# Fitting a nanobody to an ExbD/TolR protein

The target is an ExbD/TolR family protein from Burkholderiales, possibly a single domain of it. The binding site spans a helix, a neighbouring strand and nearby loops.

Target sequence: PKANGAPTQTPKQPLRLGLDAEGTLYLGDERITAEELATRAAAAAKTDPTTEVQLRADVKVPYGRVAELIGQLQAAGLSRIGFITSTAAPSR

Starting nanobody sequence: EVQLVESGGGLVQPGGSLRLSCAASGVTFRNTIMGWFRQAPGKGREFVATHDIILGITRTNYADSVKGRFTISRDNAGNSVYLQMNSLRAEDTAVYYCLFLEINLGSPNGVKMYWGQGTQVTVSS

In silico complex, binder last:
């Protein structure tokens, strides 16, 4: 049987969101849709509303898209948002 | 705290032009996204255009419905943004809101979002 009641000592991790130059959205290394993000953000806020979001956007991304995304995250209940951008071209 | 002052709205005939201005004060971070959203009667707030300065790199972005007709620009000091609206159509009628995102890159809670009070644009056929 599974040890369902035993806590696992796992450090809390921020939600690592990525938005590449093509506008493709990632959670960690996983490609996701905007619908999946809404579901995941709402679930994270329900579990822990202090969950940090680290939004990493390629410097070439349309930043109107970033503004929309930040608004969606805040509407889902995630208010601890950091923004990270990179000028380096990743291998992707 | 950032304060936004919008101006330049008004009544114009179809095919006409208007220039909107938005001046920001109280800006403390160099990384910013400024732009315009609009809200037509009975509709939600819609993205129009942004002008971004992130890590010294400038970008502009436009909604498909305004590409080729609207131009966003920003003064060299970076605290005022302008929207030149040409070839205006009845469907451009809306309250236009200035948006300002102030960003402290890499910091938790480093994103602050501000909205202006809105300026009315009416395109009357």
């Amino acid at each position: 049987p599974k040890a369902n009641g035993a806590p696992t000592q796992t450090p809390k991790q921020p939600l690592r969101l990525g938005l590449d130059a093509e506008g493709t959205l990632y959670l960690g290394d996983e490609r996701i849709t905007a619908e999946e993000l809404a579901t995941r953000a709402a679930a994270a806020a329900k579990t822990d509303p202090t969950t940090e979001v680290q939004l990493r956007a390629d410097v070439k991304v349309p930043y109107g898209r970033v503004a929309e995304l930040i608004g969606q995250l805040q509407a889902a209940g995630l208010s601890r948002i950091g923004f990270i951008t990179s000028t380096a071209a990743p291998s992707r | 705290e950032v304060q936004l002052v919008e101006s330049g709205g008004g009544l114009v005939q179809p095919g006409g032009s208007l220039r909107l201005s938005c001046a920001a004060s109280g800006v403390t971070f160099r990384n910013t996204i400024m732009g315009w959203f609009r809200q037509a009667p009975g509709k939600g707030r819609e993205f129009v255009a942004t002008h971004d300065i992130i890590l010294g790199i400038t970008r502009t972005n436009y909604a498909d419905s305004v590409k080729g007709r609207f131009t966003i620009s920003r003064d060299n000091a970076g605290n005022s943004v302008y929207l030149q609206m040409n070839s205006l159509r009845a469907e451009d009628t809306a309250v236009y809101y200035c948006l300002f995102l102030e960003i402290n890159l890499g910091s938790p809670n480093g994103v602050k979002m501000y909205w202006g009070q809105g300026t009315q644009v009416t395109v009357s056929s």

None of these binders has been made or tested; structures and binding effects alike are predictions. Numbering runs sequentially along each chain, without an antibody scheme.

Each candidate edits the template, the best nanobody so far, in its framework or its binding loops, CDR1 to CDR3.

## Around the helix and along the strand

Would you keep or drop a candidate with tyrosine in place of Arg59, in CDR2?

Prediction: Either way; binding hardly shifts, and the template stays. Arginine hydrogen-bonds to the backbone of target Val59, whereas tyrosine rests against target Val59 and Lys60. Binder Phe37 and Ile54 also gain contacts, so added packing may offset the lost bond.

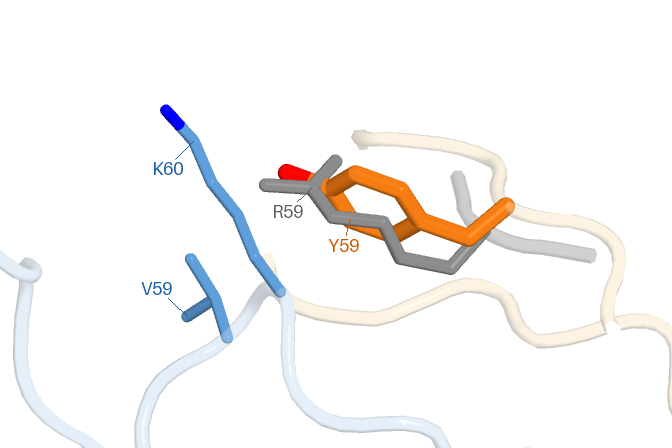
Tyrosine in place of Arg59 beside target Val59 and Lys60, with the old side chain gray, the new one orange and target residues blue. Each close-up shows one of several predicted models, with close polar atoms joined by dashes; a bond that most other predictions lack is treated as absent in the text.

Does binding get better or worse with arginine in place of Gly110, in CDR3?

Prediction: Worse, most likely. Glycine makes a backbone-to-backbone hydrogen bond with Ile81 on the target strand, and the candidate has no reliable bound structure. Such close pairing may leave little room for a side chain.

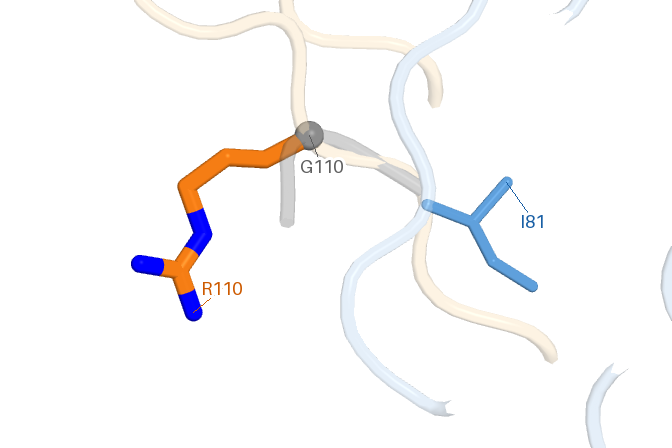
Arginine in place of Gly110, overlaid on the template's pose near target Ile81.

What would you expect from valine in place of Asp52, in CDR2?

Prediction: Roughly unchanged binding, so the template stands. Both residues lie against Tyr63 on the target helix, suggesting that this contact does not need a negative charge.

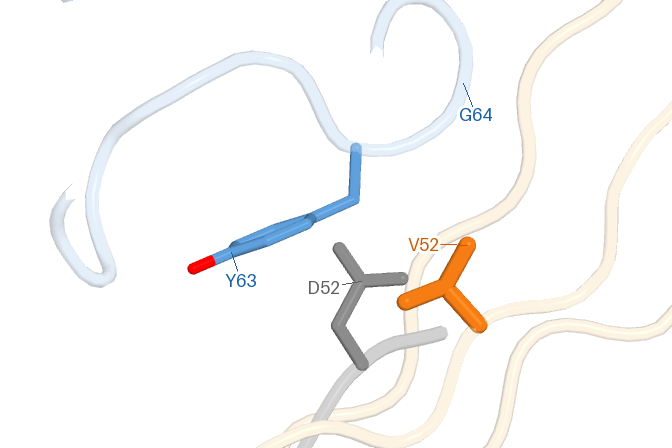
Valine in place of Asp52, near target Tyr63 and Gly64.

Would you keep serine in place of Thr50 in CDR2, together with leucine in place of Ile103 in CDR3?

Prediction: It makes little difference, and neither is carried forward. Threonine touches target Gly64 and hydrogen-bonds to its backbone, while the smaller serine only grazes that spot. Leucine preserves the packing on target Phe83. New contacts, including a bond from binder Arg59 to the backbone of target Lys60, may compensate.

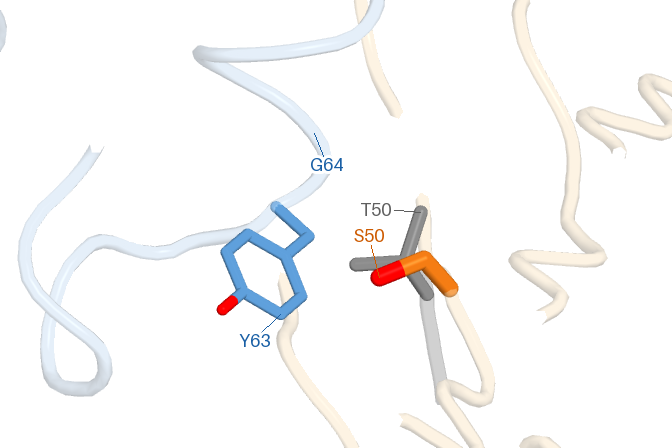
Serine in place of Thr50, near target Tyr63 and Gly64.

Is binding better or worse with methionine in place of Leu105, in CDR3?

Prediction: Better, most likely, and this becomes the template. Leucine contacts target Phe83; methionine reaches Ile84 as well, perhaps because its longer, flexible chain can lie along the hydrophobic strand. Binder Phe37 also gains contact with target Ala67, and binder Arg59 with target Tyr63.

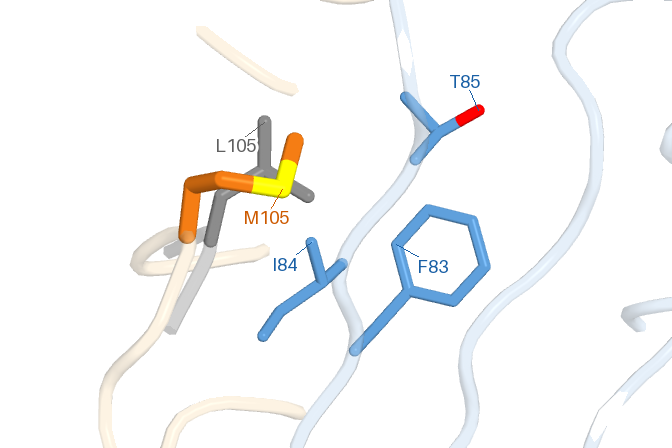
Methionine in place of Leu105, beside target Phe83, Ile84 and Thr85.

What happens with aspartate in place of Thr50?

Prediction: Expect weaker binding. In this template, threonine only brushes target Tyr63 and Gly64, yet aspartate leaves the nanobody without a convincing placement. Since serine is tolerated, the cost may come from burying a charge against the helix.

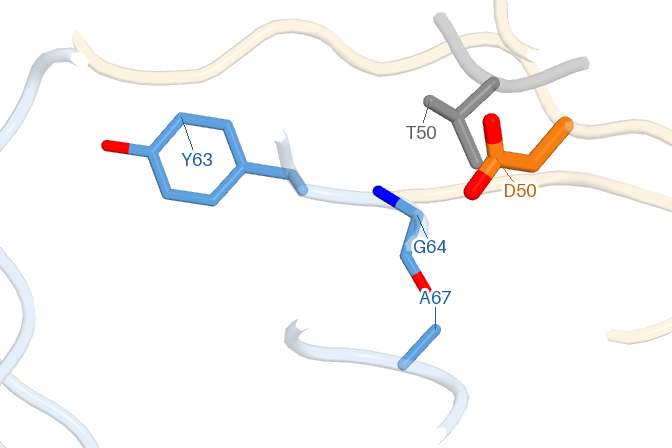
Aspartate in place of Thr50, near target Tyr63, Gly64 and Ala67.

## The loops around target Tyr63 and Phe83

Keep or drop leucine in place of both Ile33 in CDR1 and Ile54 in CDR2?

Prediction: Drop it; binding suffers. Both isoleucines press against target Tyr63, and with leucines the docking becomes uncertain. Hydrophobicity is similar, so branching may matter, though neither edit can be blamed alone.

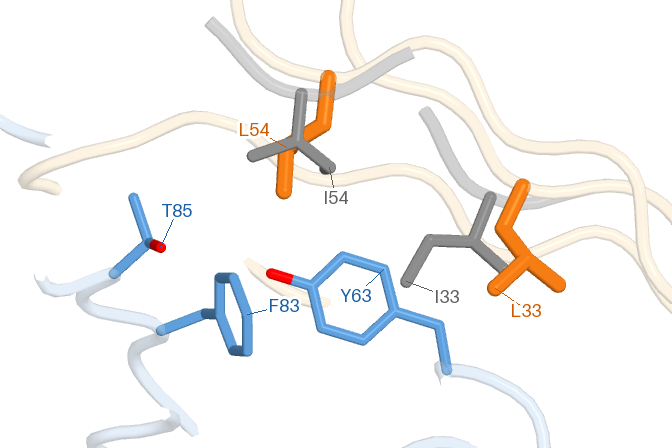
Leucines in place of Ile33 and Ile54, with target Tyr63, Phe83 and Thr85.

Does binding rise or fall with tyrosine in place of Ile33 and aspartate in place of Met105?

Prediction: It most likely falls sharply, and no dependable complex emerges. Tyrosine may crowd target Tyr63, where isoleucine fits, while aspartate brings charge to where methionine covers target Phe83 and Ile84. Either or both could be responsible.

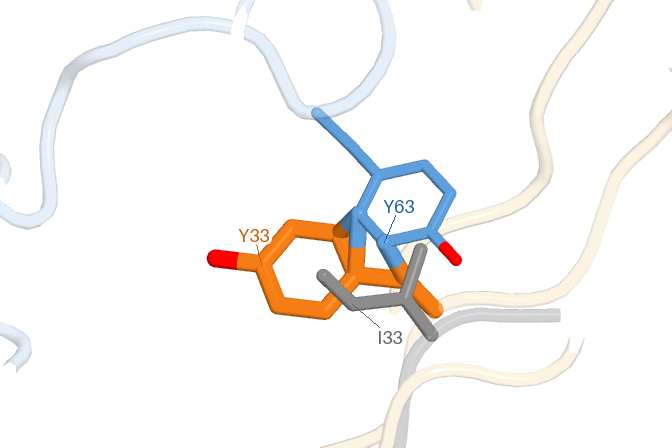
Tyrosine in place of Ile33, beside target Tyr63.

What would you expect from arginine in place of Leu55, in CDR2, with asparagine in place of Gly110?

Prediction: Weaker binding, probably. Leucine touches target Thr87, but arginine finds no lasting partner. Asparagine loses glycine's backbone bond to target Ile81, and the backbone bonds from binder Gly106 and Val111 to the strand disappear too. That fits a need for glycine at 110, although this pair cannot prove it.

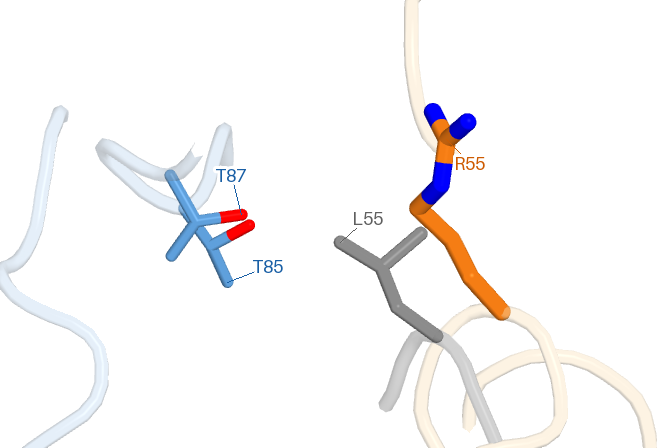
Arginine in place of Leu55, near target Thr85 and Thr87.

Would you keep threonine in place of Leu55 along with proline in place of Gly106, in CDR3?

Prediction: Drop it; binding weakens and the placement is unclear. Glycine pairs with the backbone of target Phe83, which proline, rigid and lacking an amide hydrogen, may be unable to do. The shorter threonine might also miss leucine's contact with target Thr87.

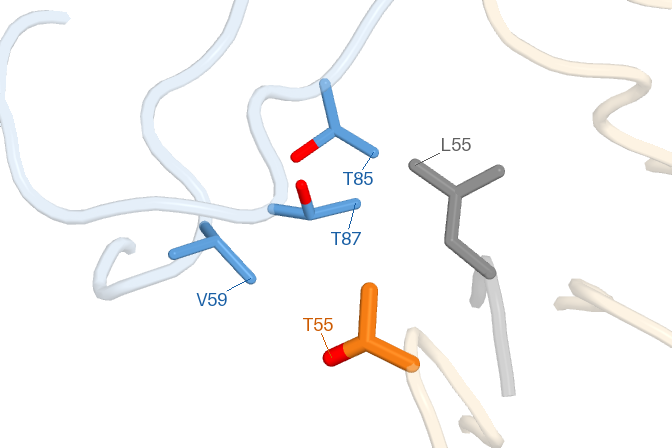
Threonine in place of Leu55, with target Val59, Thr85 and Thr87.

## CDR3 and the target strand

Is binding better or worse with proline in place of Met105?

Prediction: Worse, most likely. Methionine's packing on target Phe83 and Ile84 gives way to an uncertain fit. Proline lacks the reach of leucine or methionine and may distort the backbone beside binder Gly106.

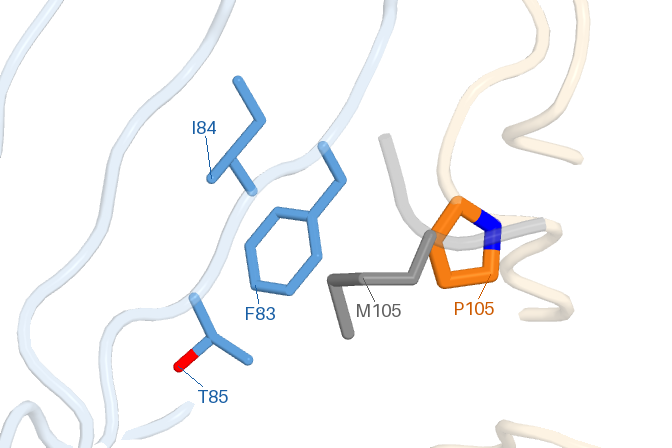
Proline in place of Met105, beside target Phe83, Ile84 and Thr85.

What should follow from leucine in place of Ile54 and histidine in place of Asn109, in CDR3?

Prediction: Likely weaker binding. In the template, isoleucine meets target Tyr63 and asparagine meets target Arg80; the candidate has no trustworthy pose. Both candidates carrying Leu54 lose ground, which casts suspicion on it, but the bulkier histidine could also contribute.

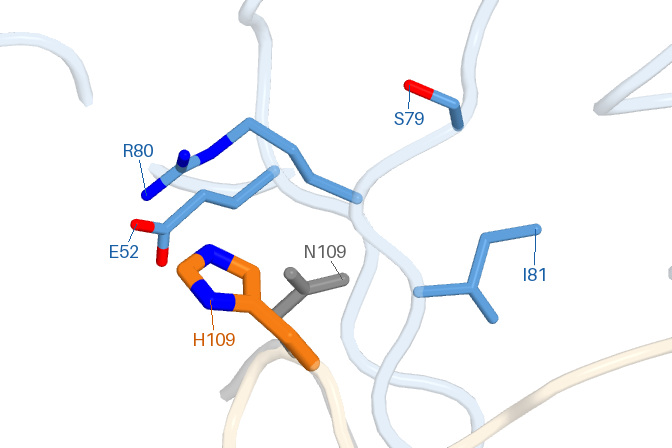
Histidine in place of Asn109, near target Glu52, Ser79, Arg80 and Ile81.

Keep or drop leucine in place of Val111, in CDR3?

Prediction: Drop it; binding suffers. Valine nestles between helix and strand, touching target Ile70, Ile81, Gly82 and Phe83 while pairing with the Ile81 backbone. With leucine, the nanobody finds no settled position, suggesting a space too snug for a longer side chain.

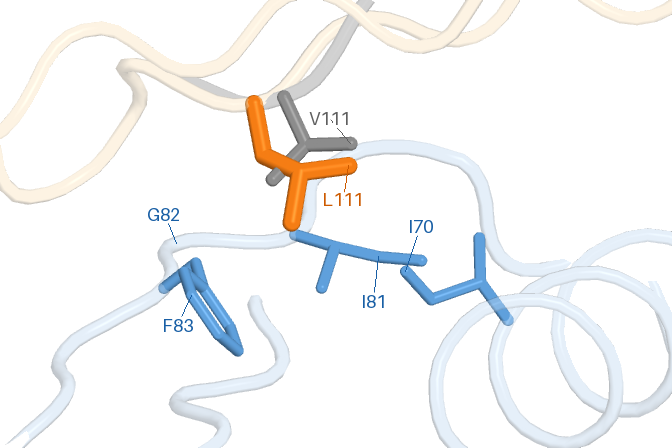
Leucine in place of Val111, among target Ile70, Ile81, Gly82 and Phe83.

Does binding get better or worse with asparagine in place of Glu102, in CDR3?

Prediction: Better, most likely, and the edit joins the template. Neither residue makes sustained contact with the target, so the contacts do not explain the gain. Removing a negative charge might influence the loop's shape.

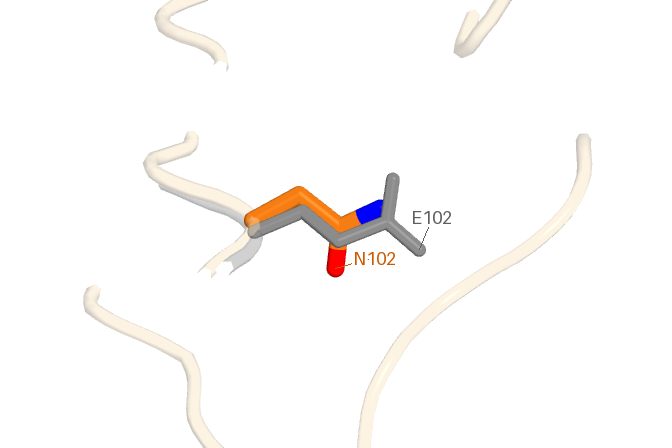
Asparagine in place of Glu102, with no target residue close enough to draw.

## The face against the target helix

What would you expect from valine in place of Leu101 and threonine in place of Ser107, both in CDR3?

Prediction: Weaker binding, probably. Leucine sits against target Ala67 and Ile70, while the shorter valine scarcely reaches Ile70. Threonine, like serine, only skims the strand, and binder Met105 shifts from target Ile84 to Thr85. Lost helix packing is a plausible cause, though it is not isolated.

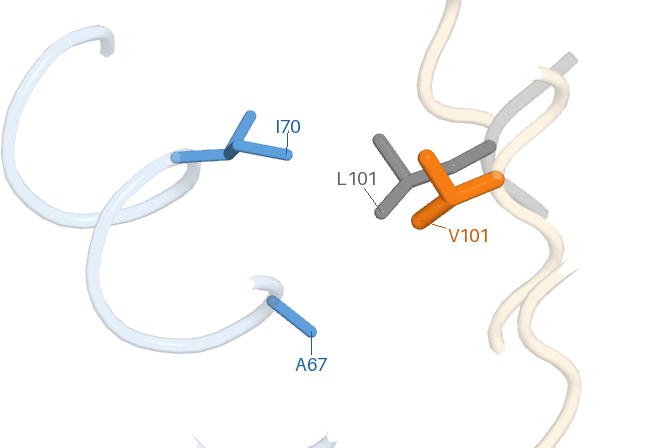
Valine in place of Leu101, near target Ala67 and Ile70.

Would you keep asparagine in place of Thr32, in CDR1, with alanine in place of Asp52?

Prediction: Keep it; binding improves, and both edits enter the template. Position 32 has no stable target contact before or after, and alanine retains aspartate's contact with target Tyr63. Binder Arg59 gains target Lys60, while binder Leu55 loses target Thr85. Shedding a charge beside the ring might help, but valine at 52 brings no gain, so the cause stays open.

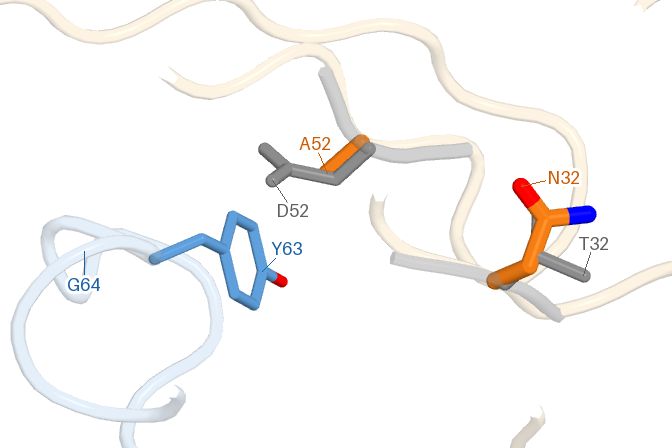
Alanine in place of Asp52 and asparagine in place of Thr32, with target Tyr63 and Gly64.

Is binding better or worse with lysine in place of Thr50 and arginine in place of Gly110?

Prediction: Far worse, most likely, with no credible docking. Threonine now leans on target Tyr63, and glycine pairs with target Ile81. Arg110 is already unfavorable alone, and a long, charged lysine against the helix may compound the problem.

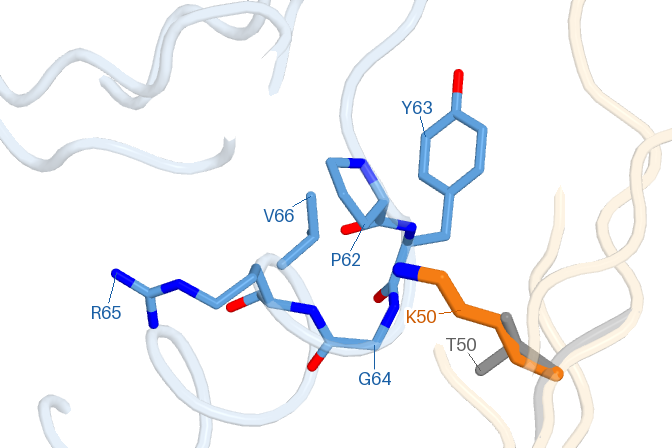
Lysine in place of Thr50, overlaid on the template's pose beside target Pro62 through Val66.

What would you expect from methionine in place of Arg59 and valine in place of Leu99, in CDR3?

Prediction: Stronger binding, probably, making this the template. Arginine bonds to the backbones of target Val59 and Val61 and touches Lys60 and Tyr63; methionine keeps only the Tyr63 contact. Valine gives up leucine's faint touch on target Ala67. Meanwhile, binder Thr50 regains its packing and hydrogen bond with target Gly64. The pair may seat the helix better, but neither edit can take sole credit.

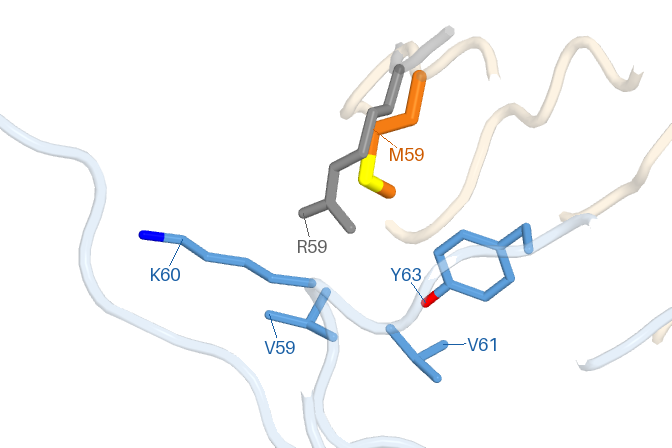
Methionine in place of Arg59, near target Val59, Lys60, Val61 and Tyr63.

## The whole interface

The best design carries Asn32, Ala52, Met59, Val99, Asn102 and Met105. It is predicted to bind far better than the starting nanobody, with a confidently modelled interface.

Final sequence: EVQLVESGGGLVQPGGSLRLSCAASGVTFRNNIMGWFRQAPGKGREFVATHAIILGITMTNYADSVKGRFTISRDNAGNSVYLQMNSLRAEDTAVYYCVFLNINMGSPNGVKMYWGQGTQVTVSS

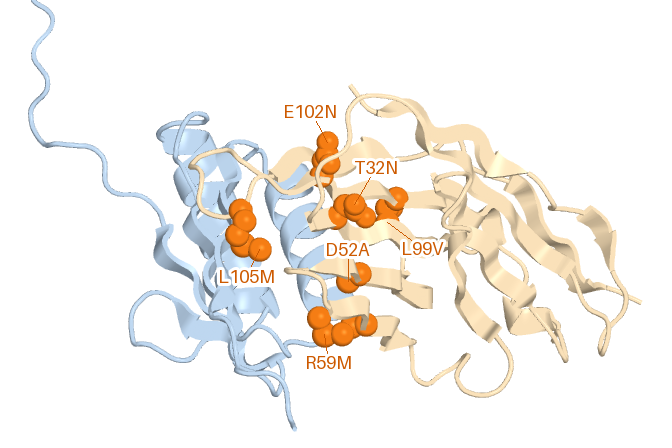
The final complex, with the target pale blue, the binder pale orange and side chains that differ from the start as orange spheres.

Along the target strand, the predictions favor backbone pairing backed by hydrophobic packing. Binder Gly106 bonds to target Phe83, and binder Gly110 and Val111 bond to target Ile81. A compact valine suits 111, a flexible methionine suits 105, and either isoleucine or leucine appears acceptable at 103.

At the helix, they favor surrounding target Tyr63 with nonpolar side chains: binder Ile33, Ala52, Ile54 and Met59. A small, neutral residue such as threonine suits binder position 50, facing target Gly64. Binder Leu101 covers target Ala67 and Ile70, while binder Phe37, Phe47 and Met113 extend the packing along the helix.

The predictions argue against charge at binder position 50, arginine at 110, proline at 105 and leucine at 111. With less certainty, because the edits come in pairs, they also discourage replacing Ile33, Ile54 or Gly106, putting a charge at 105, or shortening Leu101.